# Designing an antibody Fv against a Chitinophaga DUF4878 protein

The binder covered a surface of a Chitinophaga DUF4878 domain-containing protein where a largely polar helical face lay beside β-strands, one of them near the end of the chain. Everything said here about structures and binding came from computed predictions, not measurements.

Target: MKYLILFCFTLLVTNCDAQTSPVNVVKEYLSAIDSFDYVKAKKLLILNDNNLKSLQNIKKASDSMTPSKRAKYLSNKKVYHFKEEKVSAETAKIIATNNQGDFTVAIVFNLKKVGNKWLINDYTSDI

Starting design: VH: EVQLQQSGAELVRPGASVKLSCTASGFKNPPLNLHWVKQRPEQGLEWIGRINPLVGETRYAPKFQDKATITADTSSNTAYLQLSSLTSEDTAVYYCTRFILKNSPLKSYWGQGTTLTVSS VL: DIQMTQTTSSLSASLGDRVTISCRASQDDIFSLNWYQQKPDGTVKLLIYYASNLASGVPSRFSGSGSGTDYSLTISNLEQEDIATYFCQQNYENIMTFGGGTKVEIK

Structure prediction before any mutation:
């Protein structure tokens, strides 16, 4: 227990240095979306009209789920694989793919560095 | 301009094989899922399968697992549908398609279709 | 046995009519149901995604509704350009399945 806590703290310090890591922003965004945490998801976006509309549509779809459908969605644990297609000092392109059982979804995220934080500028998903 | 350009019409004999192509151009991102759809004359749409060229993964509808082979050449942004052991049941228009969600609205892209005629 | 059923294969309606097209899925799904329009020339266009969202460039006279296994597409004010065949489609267990289609004609 104590060694696990210390190990997790060391990892968190390492991951805090990843504020320059656009792939970690994408990981956090997808985790927030998949857990219906739209307050957290919003903080990871550049607040442009397309991102706000997209988030509103996702939230509206989620809010219309029955408890049974919501539970089924949460039980389908998503596993993402990430590729850093392009990463520069100010912009990044991250490709995420997930395997939902036998179905693979691919998402291309474009990020910009705003101040000291990476934020998602836009994304495109192949279905 | 964004498009999926398909190869031309094919007339083939029963028992032969054919390879249809679909080339993506004008997209900001290369295809990460590209689908093939069959439509027999005056009938509905049937999904054949898809390929993710990035990881080489394919998925087929059960009906097409022994009929169709989907491949891709990422250097040319081209996907292929190979159909084997052709019969009259394979006479159809074949579409390649891509479905993209750009932040909010989902947008579909369809090739112009390739007419395959299997005739003795 | 995964099926999408559109029991109405063809319907006729007058310009300005409210037209509703039904689709039944053999399995419950979390709003992954989509609607497509195929014009007589073969051109296919996405109309509705995730049961009720309009795709890019789709007129507001189109709407989608439904949940569970029962879904519908509504055209609130039928226009001449809406002569087409309409297909529902869903993803289930990583397979895309289309309905049989509903052809809309003008009286």
């Amino acid at each position: 227990m104590k060694y696990l806590i210390l190990f997790c703290f060391t990892l968190l310090v390492t991951n805090c240095d990843a504020q320059t890591s656009p792939v970690n922003v994408v990981k956090e965004y997808l985790s927030a979306i998949d857990s219906f945490d739209y307050v957290k998801a919003k903080k990871l976006l550049i607040l442009n009209d397309n991102n706000l509309k997209s988030l509103q549509n996702i939230k509206k779809a989620s809010d219309s789920m029955t408890p049974s459908k919501r539970a089924k969605y949460l039980s389908n644990k998503k596993v993402y694989h990430f590729k850093e297609e392009k990463v520069s000092a100010e912009t990044a392109k991250i490709i995420a793919t997930n395997n939902q059982g036998d179905f693979t979804v691919a998402i291309v995220f474009n990020l910009k560095k705003v101040g000291n934080k990476w934020l998602i500028n836009d994304y495109t998903s192949d279905i | 301009e964004v498009q999926l350009q398909q190869s031309g019409a094919e007339l083939v004999r029963p028992g032969a094989s054919v390879k249809l192509s679909c080339t993506a151009s004008g997209f900001k991102n290369p295809p990460l899922n590209l689908h093939w759809v069959k439509q027999r004359p005056e009938q509905g749409l049937e999904w054949i399968g898809r390929i993710n060229p990035l990881v080489g993964e394919t998925r087929y509808a059960p009906k097409f697992q022994d009929k169709a082979t989907i491949t891709a050449d990422t250097s040319s942004n081209t996907a292929y549908l190979q159909l084997s052991s052709l019969t009259s049941e394979d006479t159809a228009v074949y579409y390649c398609t891509r479905f993209i969600l750009k932040n909010s609205p989902l947008k579909s892209y369809w090739g112009q279709g390739t007419t395959l005629t299997v005739s003795s | 046995d995964i099926q999408m059923t559109q029991t109405t294969s063809s319907l006729s309606a007058s310009l300005g009519d409210r037209v509703t097209i039904s689709c039944r899925a053999s399995q419950d799904d979390i709003f992954s149901l989509n609607w497509y329009q195929q014009k007589p020339d073969g051109t296919v266009k996405l109309l509705i995604y995730y049961a009720s969202n309009l795709a890019s460039g789709v007129p507001s006279r189109f709407s989608g509704s439904g949940s569970g296994t029962d879904y519908s597409l509504t055209i609130s004010n039928l226009e001449q350009e809406d002569i087409a065949t309409y297909f529902c489609q869903q993803n289930y267990e990583n397979i895309m399945t289309f309905g049989g289609g509903t052809k809309v004609e003008i009286k």

Residues were numbered sequentially along each chain, not by an antibody convention. Each step was compared with the working design, the best so far.

## 1. Heavy N103G and light N94L

Heavy N103, in CDR-H3, lay against target N50, D122 and Y123 and hydrogen-bonded to N51, S54 and Y123. Light N94, in CDR-L3, touched target D102 and F103.

Computed binding went up, and both replacements entered the working design. The binder shifted: heavy G103 kept backbone bonds to target S54 and Y123, while light L94 met target Q100, F103 and V105. Leucine plausibly suited this hydrophobic patch, and glycine may have eased the loop's fit, but their contributions were not separated.

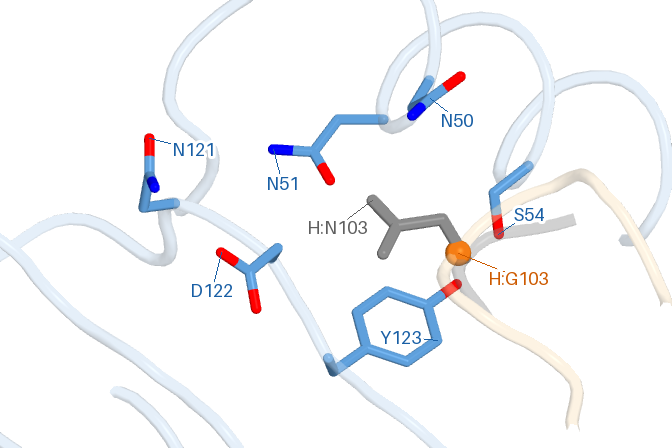
Heavy N103G near target N51, S54 and Y123, with the old side chain gray, the new orange and the target blue. Throughout, dashed lines are the polar contacts of just the one model drawn; the text follows the consensus of the predictions, so the two can differ.

## 2. Heavy N33A and P105I

Heavy N33, in CDR-H1, touched target F103 and bonded to D126 through its backbone. Heavy P105, in CDR-H3, only grazed target N50.

The result was expected to be a much stronger binder and became the working design. Heavy A33 kept the backbone bond, I105 rested against target N50 and K53, and heavy R50 and L101 gained packing against target I127. Alanine may have relieved crowding while isoleucine covered more of the helix; either could have driven the gain.

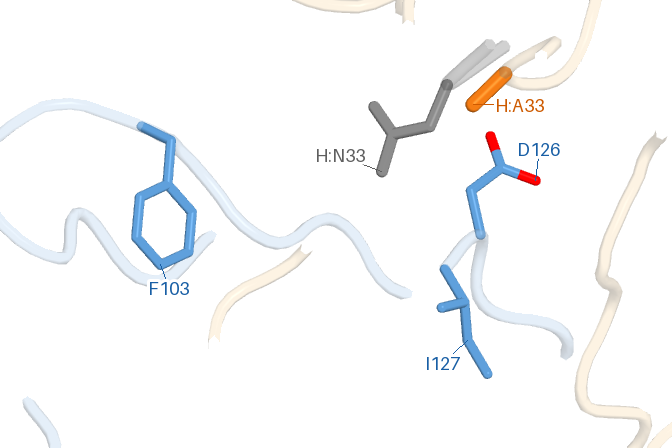
Heavy N33A beside target F103, D126 and I127.

## 3. Heavy I100Q and G103Q

In CDR-H3, I100 lightly brushed target T124 through D126, and G103 paired its backbone with target Y123.

Computed binding went down sharply, and the pair was discarded. Heavy Q100 stayed peripheral, while Q103 added contacts with target N51, S54 and D122. Heavy R50 lost its hold on target I127, and heavy A33 its bond to D126. Glutamine may have strained the loop at 103 or removed internal hydrophobic support at 100.

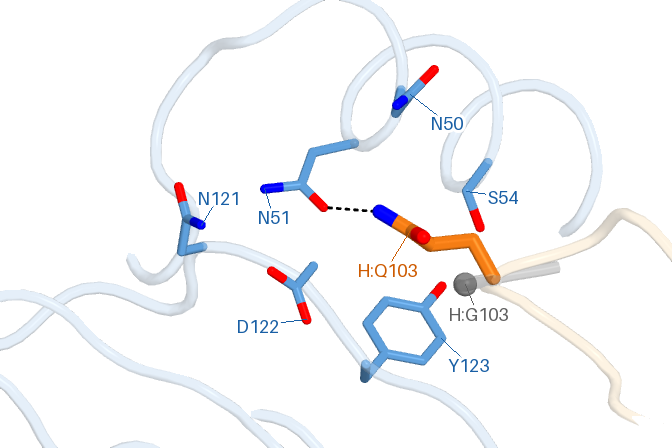
Heavy G103Q near target N51, S54, D122 and Y123.

## 4. Heavy N29H and light S52D

Heavy N29, in CDR-H1, skimmed target K93, and light S52, in CDR-L2, hydrogen-bonded to target K60.

Computed binding held level, so neither replacement was kept. Heavy H29 grazed target T124, and light D52 formed a salt bridge with K60. Exposed charge pairs often gain little because water already satisfies both partners.

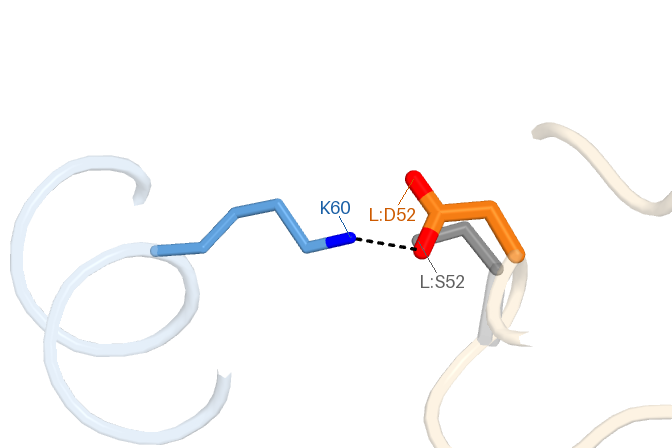
Light S52D beside target K60.

## 5. Light I30D and F31D

In CDR-L1, I30 had marginal contact with target K69, and F31 lay against target M65.

Predicted binding was essentially unchanged, and the working design stood. Both aspartates merely brushed K69, and the M65 contact disappeared, suggesting that this edge contributed little.

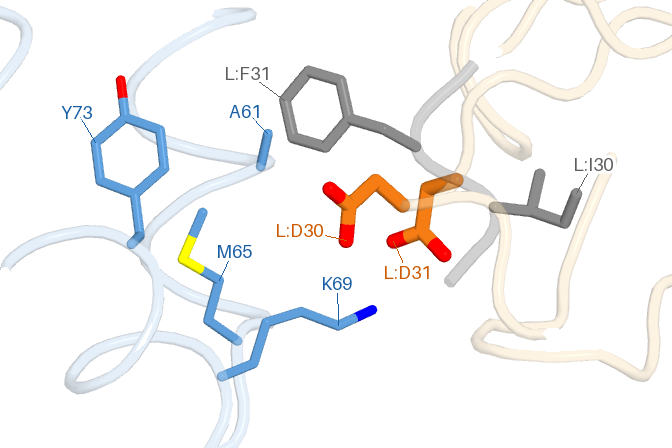
Light I30D and F31D near target M65 and K69.

## 6. Heavy L32I and light S52D

Heavy L32, in CDR-H1, rested against target D126, and light S52 bonded to target K60.

The variant was expected to bind about as well and was set aside. Heavy I32 added target A106 and a backbone bond to D126, and the K60 salt bridge returned. Lost contacts between heavy R50 and target I127 may have offset these additions.

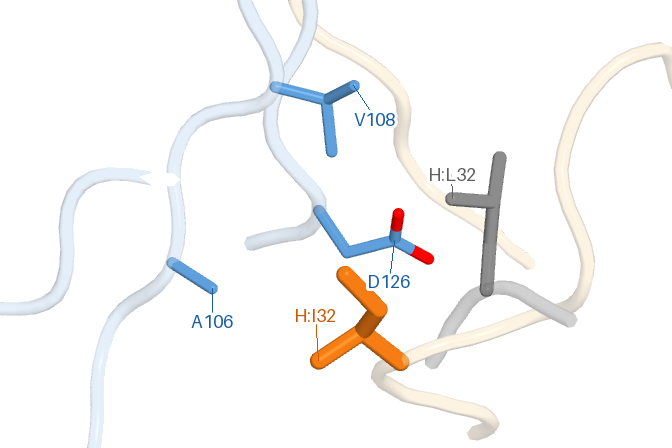
Heavy L32I near target A106, V108 and D126.

## 7. Heavy N29H and L54V

Heavy N29 grazed target K93, while heavy L54, in CDR-H2, just reached target I95 and A106.

Computed binding hardly moved, and neither was adopted. Heavy H29 skimmed target N110 and T124, and the shorter V54 made no steady contact. Both positions probably had little to lose.

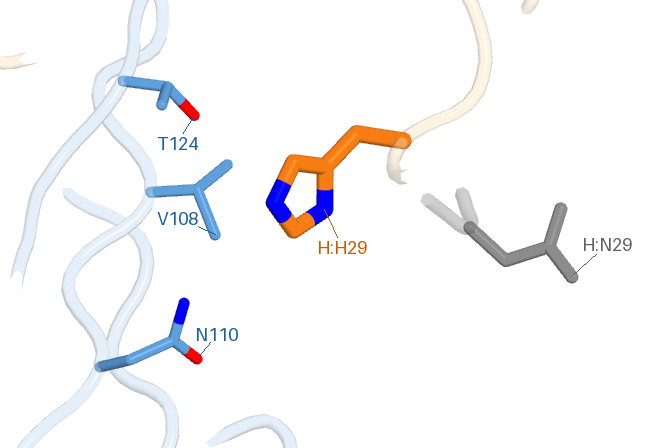
Heavy N29H near target V108, N110 and T124.

## 8. Heavy L32T and light S52N

These replacements again concerned heavy L32, against target D126, and light S52, bonded to target K60.

The prediction stayed level, leaving the working design in place. Heavy T32 hydrogen-bonded to D126, whereas light N52 only brushed K60. A hydroxyl suited the carboxylate, but may simply have compensated for lost bonds, including that from heavy A33 to D126.

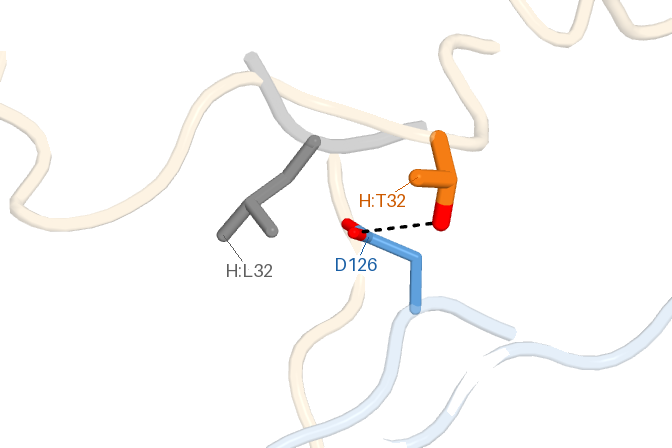
Heavy L32T beside target D126.

## 9. Heavy A33M and light L94F

Heavy A33 touched and bonded to target D126. Light L94 lay against target F103 and I127.

No clear change in computed binding followed, and the pair was dropped. Heavy M33 reached F103 but lost the backbone bond, while light F94 added target V105. This region apparently accepted larger nonpolar groups, so crowding alone was an incomplete explanation for step 2.

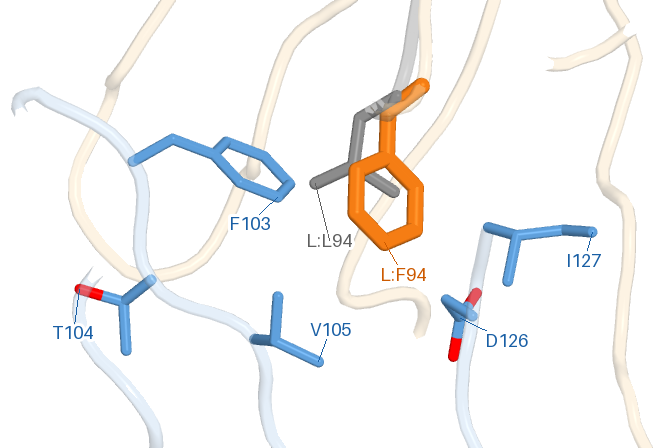
Light L94F near target F103, V105 and I127.

## 10. Heavy F99G and S104D

In CDR-H3, F99 paired its backbone with target I127, while S104 bonded to target S54 and touched I58.

This variant was predicted to be a comparable binder and was not retained. Heavy G99 preserved the pairing, which required no side chain. Heavy D104 kept contact with target S54 and I58 and gained a backbone bond to N57, suggesting that a compact polar residue still fitted.

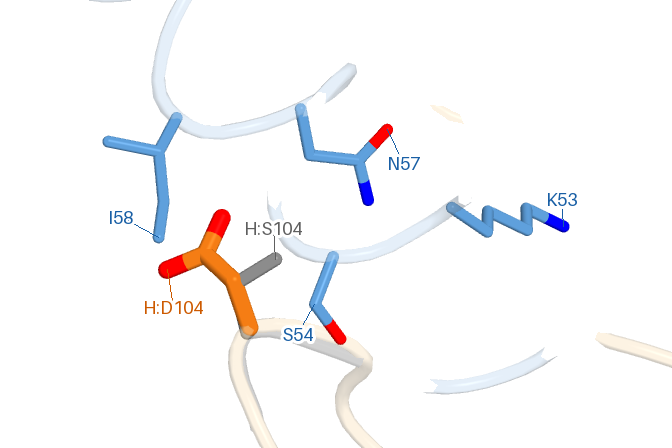
Heavy S104D beside target S54, N57 and I58.

## 11. Heavy G103S and S104F

Heavy G103 paired with target Y123, and its neighbor S104 bonded to S54 on the target helix.

The variant was expected to be a far weaker binder and was rejected. Heavy S103 added bonds to target N51 and S54. Heavy F104 lay against target S54, N57 and I58 but lost the serine's hydrogen bonds. The ring may have been too bulky, or the loop may have needed glycine's flexibility, as step 3 also suggested.

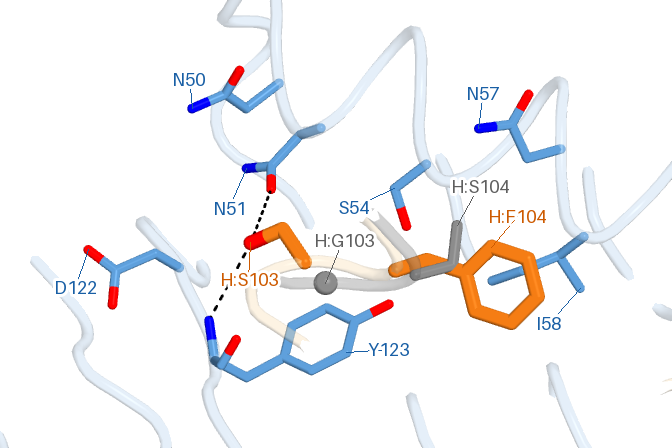
Heavy G103S and S104F near target N51, S54, N57, I58 and Y123.

## 12. Heavy R59K and light S52P

Heavy R59, in CDR-H2, leaned against target F103, and light S52 bonded to target K60.

Computed binding remained similar, and nothing was carried forward. Heavy K59 kept the F103 contact, while light P52, lacking a hydroxyl, only grazed K60. That hydrogen bond appeared dispensable.

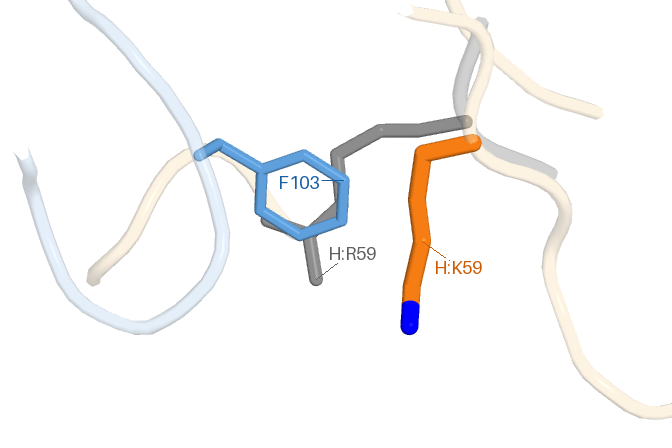
Heavy R59K beside target F103.

## 13. Heavy R59Y and light S52D

The same residues, facing target F103 and K60 respectively, received different replacements.

Predicted binding was again about equal, so the working design remained. Heavy Y59 touched F103, and light D52 paired with K60. The ring of F103 seemed to accept either an aromatic or a long basic neighbor.

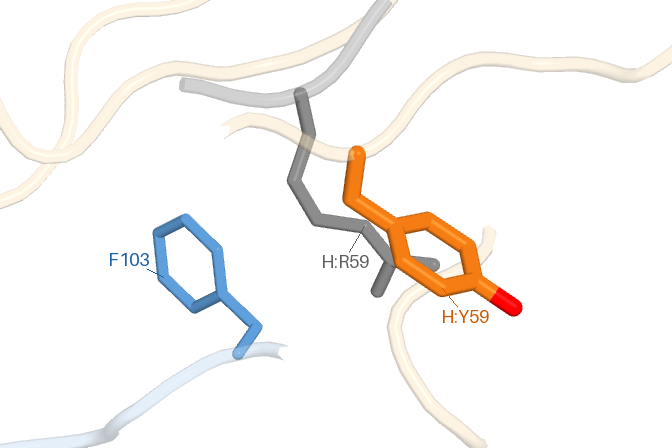
Heavy R59Y beside target F103.

## 14. Heavy L32H and L54F

Heavy L32 touched target D126, and heavy L54 lay at the fringe of target I95 and A106.

Computed binding showed no real shift, and both were set aside. Heavy H32 hydrogen-bonded to D126, and F54 settled against I95 and A106. The contacts did not explain why these sensible pairings brought no gain.

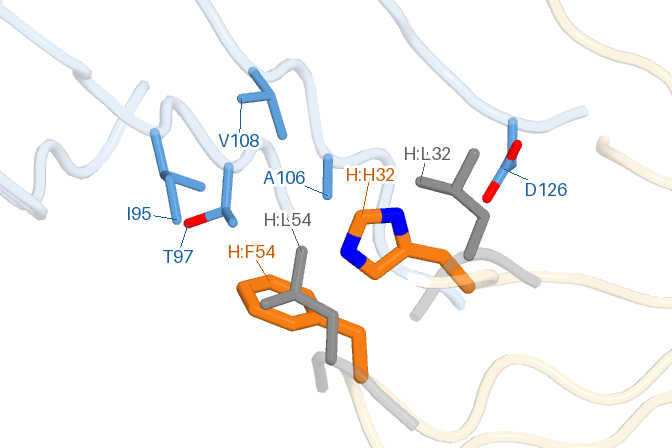
Heavy L32H and L54F near target I95, A106 and D126.

## 15. Heavy L32P and R50K

Heavy L32 rested against target D126. Heavy R50, in CDR-H2, touched target I127 and bonded to its backbone.

The variant was expected to bind much as before and was not kept. Heavy P32 only skimmed D126, and K50 met target F103 and I127 without the hydrogen bond. Neither original side chain appeared essential.

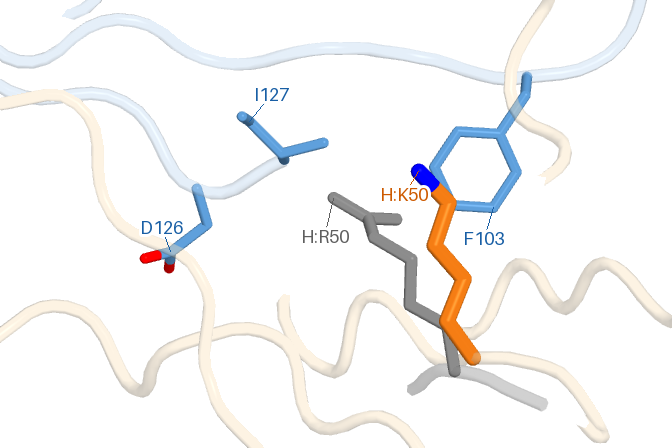
Heavy R50K near target F103, D126 and I127.

## The final design

The best design came from step 2 and carried heavy N33A, N103G and P105I with light N94L. Its interface was predicted with confidence, and it was expected to be a much stronger binder than the start.

Final design: VH: EVQLQQSGAELVRPGASVKLSCTASGFKNPPLALHWVKQRPEQGLEWIGRINPLVGETRYAPKFQDKATITADTSSNTAYLQLSSLTSEDTAVYYCTRFILKGSILKSYWGQGTTLTVSS VL: DIQMTQTTSSLSASLGDRVTISCRASQDDIFSLNWYQQKPDGTVKLLIYYASNLASGVPSRFSGSGSGTDYSLTISNLEQEDIATYFCQQNYELIMTFGGGTKVEIK

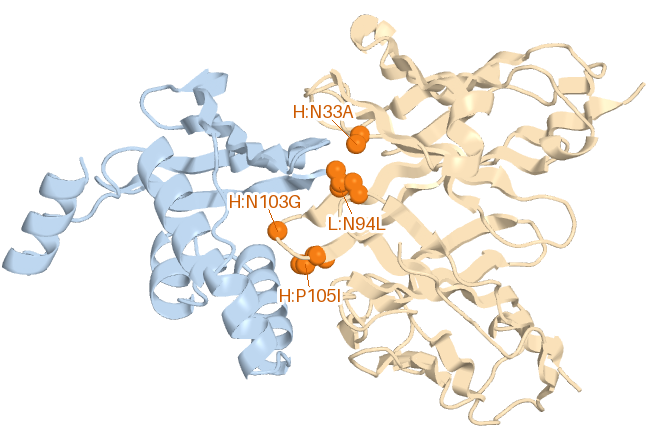
The final complex, with the target pale blue, the binder pale orange and side chains differing from the start as orange spheres.

## What the target wanted

The predictions favored backbone pairing of heavy 99, 101 and 103 with target I127, S125 and Y123. Against the helix, they favored glycine at heavy 103, a compact polar residue at 104 and isoleucine at 105. Around target F103, D126 and I127, they favored nonpolar side chains at heavy 33 and light 94, with some latitude in size. Because replacements came in pairs, these preferences remained inferences.

Varying heavy 29, 32, 54 and 59 made little computed difference, as did adding acids near target K60 and K69. The changes to avoid lay in CDR-H3: replacing G103 alongside glutamine at 100 or phenylalanine at 104 sent computed binding far down, despite the new hydrogen bonds at 103.